Mutating a minibinder against Rrp4

The target is the exosome complex component Rrp4 from Nitrosopumilus maritimus.

Target sequence: MADKRKYVIPGDVVTTGPFRPEQNTVLEGNKIISTTIGISEIYDDSVRVIPLTGKYIPKINDLVIGKVNSHTSLSWELDINSCYVGFLPAQDVFGRDFSAHADELATKLRTGDLVAARIANFDRTRDPLVSISDRDLGKIDSGVLMEISPSKVPRLIGKKGSMIQMIEEATDAAVTIGQNGWVVVSCESPEGLLKAKKAIQMVNEQAHVANLTDQVKEMLDKKGES

Starting binder sequence: NERERREREFQQFEQLVIYYEYNIKQNGGSEADREKLAQLMPLFERLKELREETGGDLSSEEVLDIFDDMREIINQ

No binding experiment supports what follows; the structures and outcomes are all computed predictions.

What does N1->S + Y22->W + I74->V do to the starting binder?

Prediction: The mutant is a better predicted binder and becomes the best design so far. On helix 1, W22 keeps the tyrosine's contacts with target A120 and L129, and its larger ring also reaches S131. Position 1 has no lasting contact, and V74 on helix 3 largely lets go of target L74. The tryptophan is a plausible contributor, though this mutant does not isolate it.

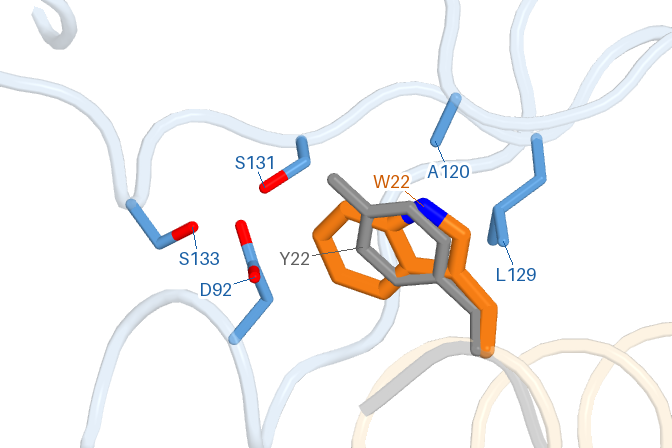
Y22->W, with the old side chain gray, the new one orange, and target D92, A120, L129, S131 and S133 blue. In every panel, a dashed line is a polar contact in that particular model; a bond that most other predictions lack is treated as absent in the text.

How does the best design so far respond to Q12->T + Y19->S + D33->S?

Prediction: The modelled interaction gets much weaker, so the mutations are dropped. T12 loses the hydrogen bond to target T72 and the packing against L74. Binder Y19 spans target P89, Q91, D92 and L129, whereas serine reaches only P89. S33 on helix 2 hydrogen-bonds to target Q91, so the shortened helix 1 side chains are the likelier cause.

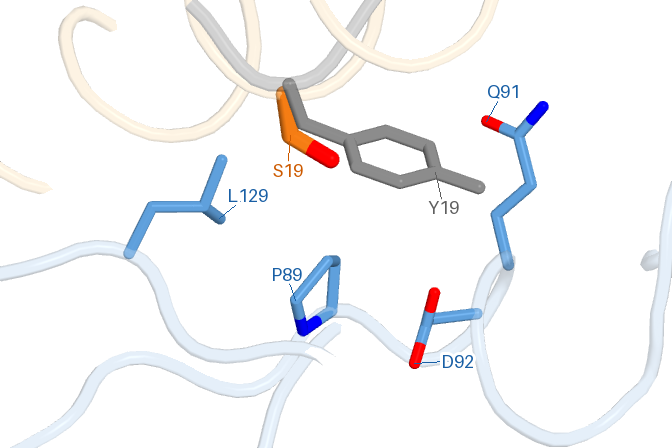
Y19->S beside target P89, Q91, D92 and L129.

What about Q12->E alone?

Prediction: It is predicted to boost binding and is carried forward. Glutamate keeps the hydrogen bond to target T72 and adds one to S75, while still lying against L74 and F87. A carboxylate probably suits these neighbouring hydroxyls because both its oxygens accept hydrogen bonds.

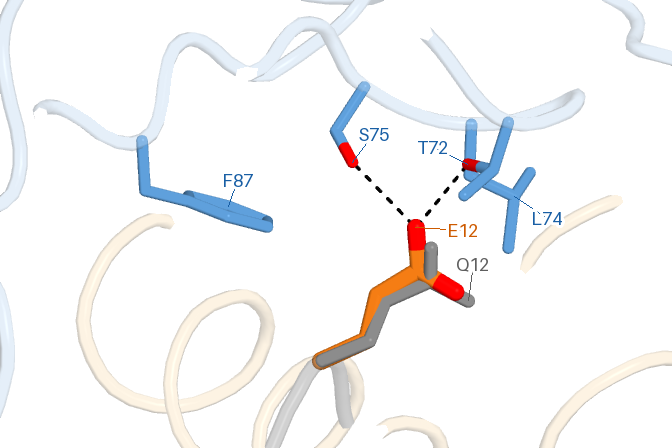
Q12->E beside target T72, L74, S75 and F87.

Does Q15->L + E31->A make a difference?

Prediction: The pair is predicted to be neutral and is not kept. On helix 1, leucine gives up the hydrogen bond to the target's D127 backbone but rests against F87, R126 and D127, which may compensate. Position 31 on helix 2 has no persistent target contact either way.

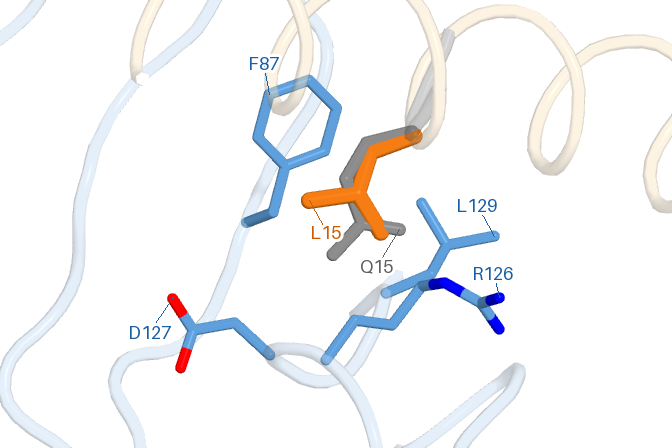
Q15->L near target F87, R126, D127 and L129, with the old binder overlaid on the new pose.

What happens with R71->K?

Prediction: Modelled binding is about the same, and R71 stays. The swap preserves a positive charge on helix 3, and neither side chain steadily engages the target in this design.

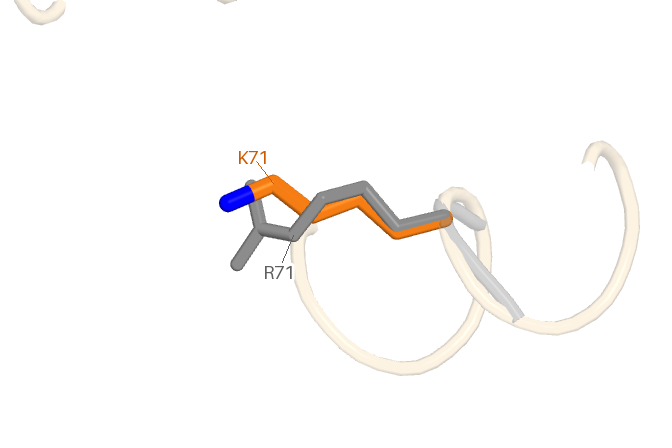
R71->K in overlay, with no target residue near enough to draw.

How does Q15->D + Y20->H fare?

Prediction: It is a far poorer predicted binder and is discarded. The original helix 1 residues both form hydrogen bonds, Q15 to the backbone of target D127 and Y20 to target Q91. The mutant cannot be placed reliably on the target, so its contacts are unknown and neither mutation can be singled out.

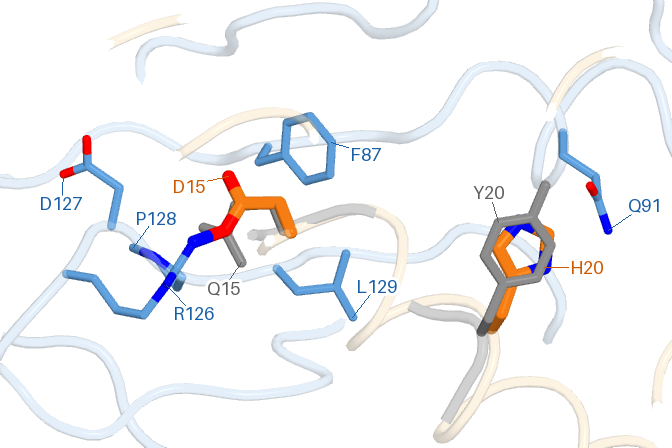
Q15->D + Y20->H among target F87, Q91 and R126 to L129.

What is the effect of W22->F?

Prediction: It is predicted to diminish binding, so W22 remains. Phenylalanine still meets target A120 and L129 but falls short of S131, and binder L16 loses contact with target L74. Tyrosine also misses target S131, suggesting that tryptophan's larger ring system fills this site best.

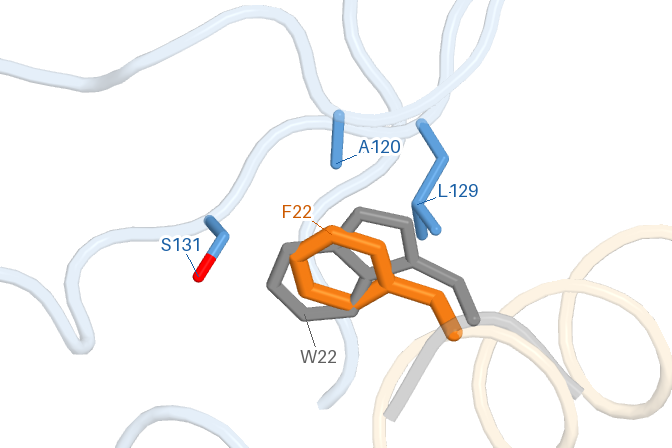
W22->F in overlay beside target A120, L129 and S131.

And E12->Y + N75->L?

Prediction: The combination is predicted to be deleterious and is set aside. Y12 lies against target L74 and F87 but lacks the hydrogen bonds to T72 and S75. On helix 3, L75 settles against target A100, which asparagine only grazes. Binder L16 also loses its packing, and Y20 its hydrogen bond to target Q91. The losses cluster on helix 1, hinting that the bulky tyrosine fits poorly, though it is not tested alone.

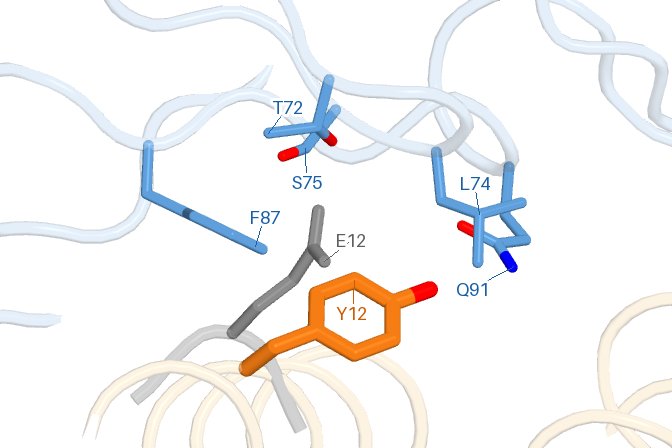
E12->Y beside target T72, L74, S75, F87 and Q91.

What comes of E14->D + D33->Q?

Prediction: The modelled interaction holds roughly steady, and neither mutation is adopted. Aspartate on helix 1 keeps the salt bridge to target R126 without glutamate's packing. Q33 loses the hydrogen bond to target Q91, while binder Y19 gains one to the backbone of target D92, possibly offsetting it.

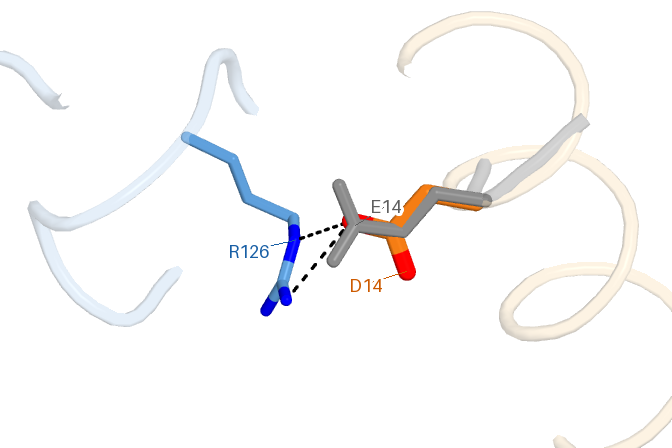
E14->D in overlay beside target R126.

How does the binder take E14->Y + L16->K + W22->V?

Prediction: Predicted binding falls sharply, and the mutant is dropped. It docks differently, with Y14 leaving target R126 for the surface around L74, P89, Q91 and F98, and V22 moving to target F87. On helix 1, K16 has no stable contact, whereas leucine nestles against target L74 and F87. Putting a charge on that hydrophobic patch while shrinking W22 plausibly undermines the original pose.

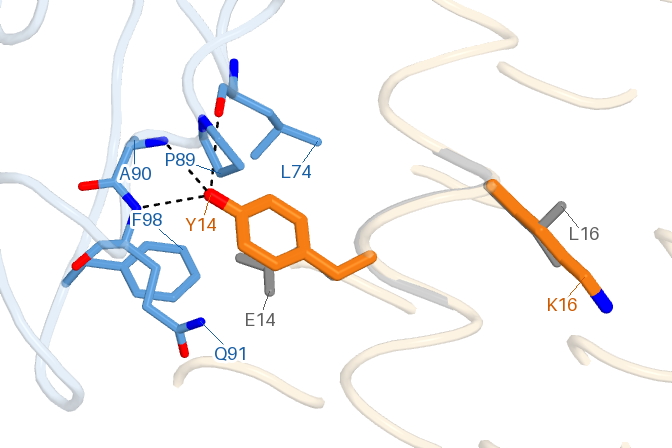
E14->Y + L16->K in overlay with target L74, P89, A90, Q91 and F98.

What does E14->N do by itself?

Prediction: It is predicted to be neutral, and E14 is retained. Uncharged asparagine forfeits the salt bridge and only brushes target R126. That bridge therefore seems dispensable, although new contacts, such as a hydrogen bond from binder K36 to target Q91, may mask a cost.

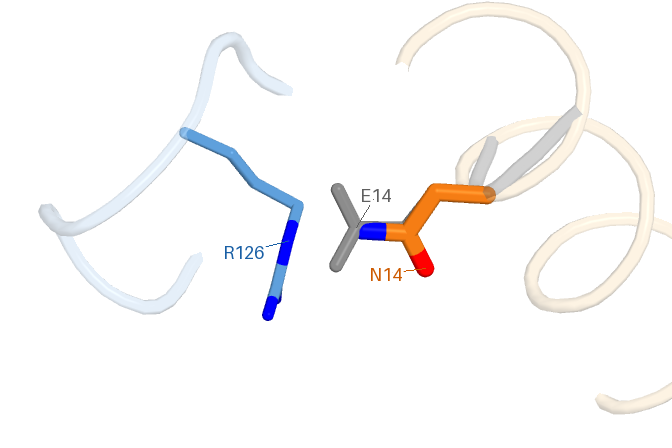
E14->N beside target R126.

Where does Q15->L + N23->K + D33->E lead?

Prediction: The mutant is a comparable predicted binder and is not carried forward. L15 again loses the backbone hydrogen bond while touching target F87 and R126. K23 on helix 1 gives up only a glancing contact with target Q91, and E33 preserves aspartate's hydrogen bond to that residue.

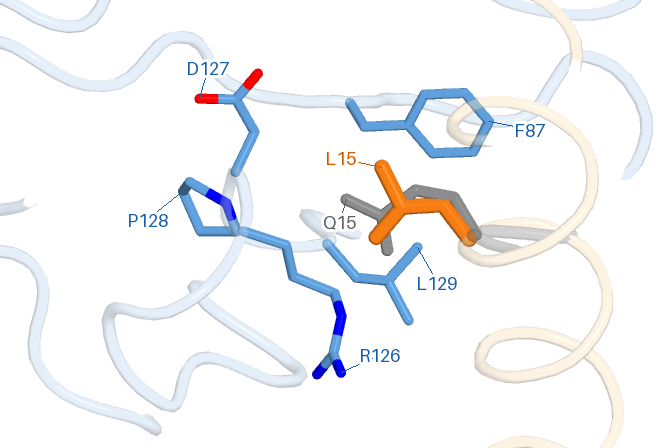
Q15->L beside target F87 and R126 to L129.

What if the mutation is Q15->R?

Prediction: The modelled interaction gets weaker, so Q15 stays. Arginine lies against target F87 and L129 but loses the hydrogen bond to the D127 backbone. Binder E12 also parts from target S75 and F87, and binder L16 from target L74. Since leucine manages without the backbone bond, the likelier problem is a long, charged side chain unsettling its neighbours.

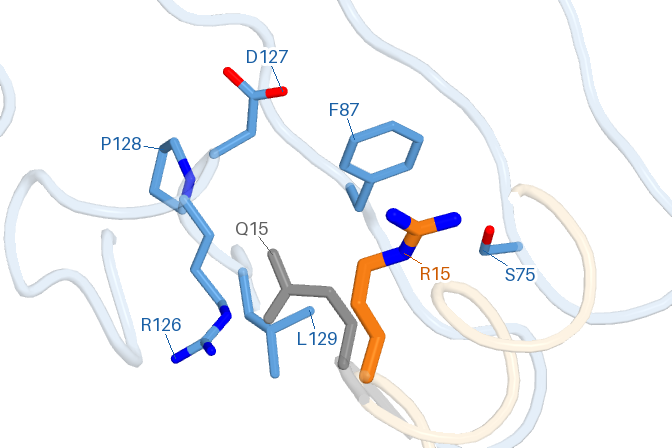
Q15->R among target S75, F87 and R126 to L129.

How does Y19->R turn out?

Prediction: It is predicted to be strongly deleterious and is rejected. No dependable bound arrangement emerges, so arginine's contacts cannot be described. Tyrosine's flat ring covers target P89, Q91, D92 and L129, and a flexible, charged chain presumably cannot replace that fit.

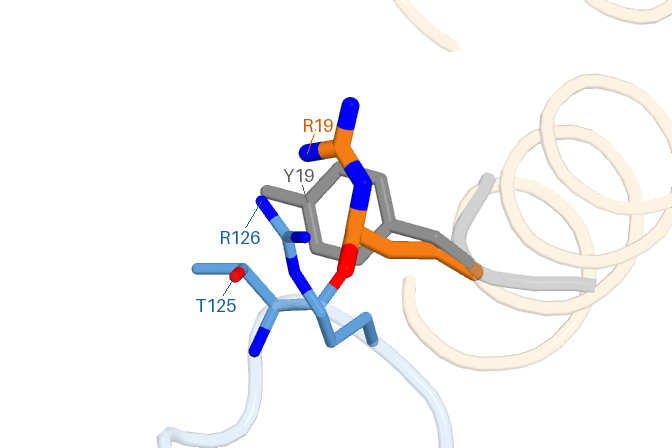
Y19->R in overlay with target T125 and R126.

What follows from F13->M + N75->L?

Prediction: The pair is predicted to be beneficial and is kept. M13 on helix 1 lightly touches target L74, where phenylalanine has no steady contact. L75 replaces asparagine's faint contacts with packing against target L74 and F98, and binder K36 gains a hydrogen bond to target Q91. Added hydrophobic contact may explain the gain, but N75->L is never tested alone, and alongside E12->Y it sits elsewhere in a poorer predicted binder.

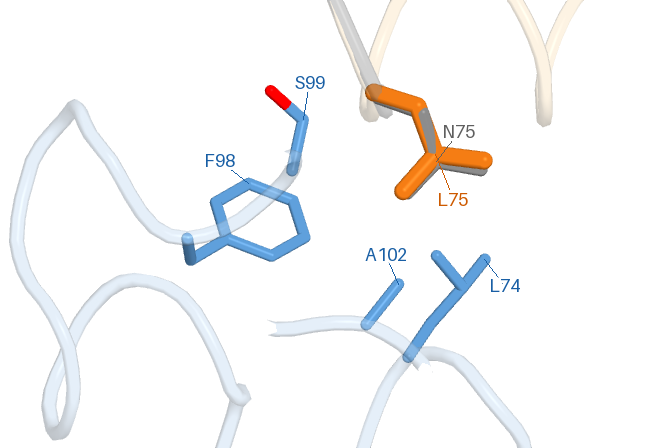
N75->L in overlay beside target L74, F98, S99 and A102.

The best design overall carries N1->S + Q12->E + F13->M + Y22->W + I74->V + N75->L. It is a far better predicted binder than the start, with a confidently modelled interface.

Final sequence: SERERREREFQEMEQLVIYYEWNIKQNGGSEADREKLAQLMPLFERLKELREETGGDLSSEEVLDIFDDMREIVLQ

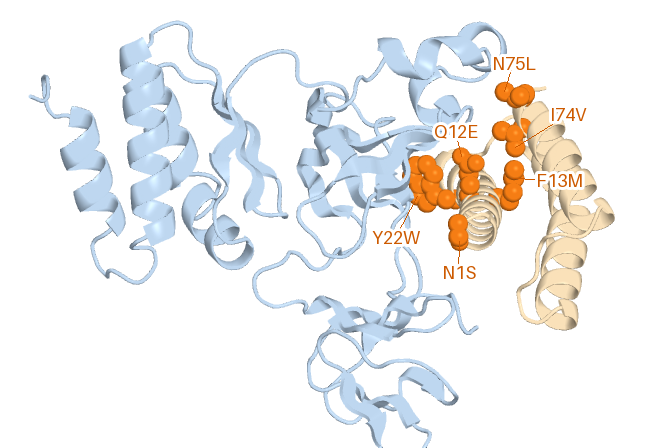
The final complex, with the target pale blue, the binder pale orange and side chains changed from the start as orange spheres.

What does this target want from a binder?

The predictions favor an interface carried by helix 1: glutamate at 12 for target T72 and S75, tyrosine at 19 across target P89 and L129, and tryptophan at 22 reaching target S131. Binder position 15 accepts uncharged glutamine or leucine. With less certainty, since they change only in combinations, the predictions also favor hydrophobic L16 against target L74 and F87, Y20 hydrogen-bonding to target Q91, and M13 together with L75 around target L74 and F98. Binder positions 14, 33 and 71 tolerate similar polar replacements.

The predictions argue against arginine at binder position 15 or 19 and a smaller ring at 22. Threonine or tyrosine at 12, aspartate at 15, lysine at 16 and serine at 19 also warrant caution, as each appears only in a combined mutant with weaker predicted binding.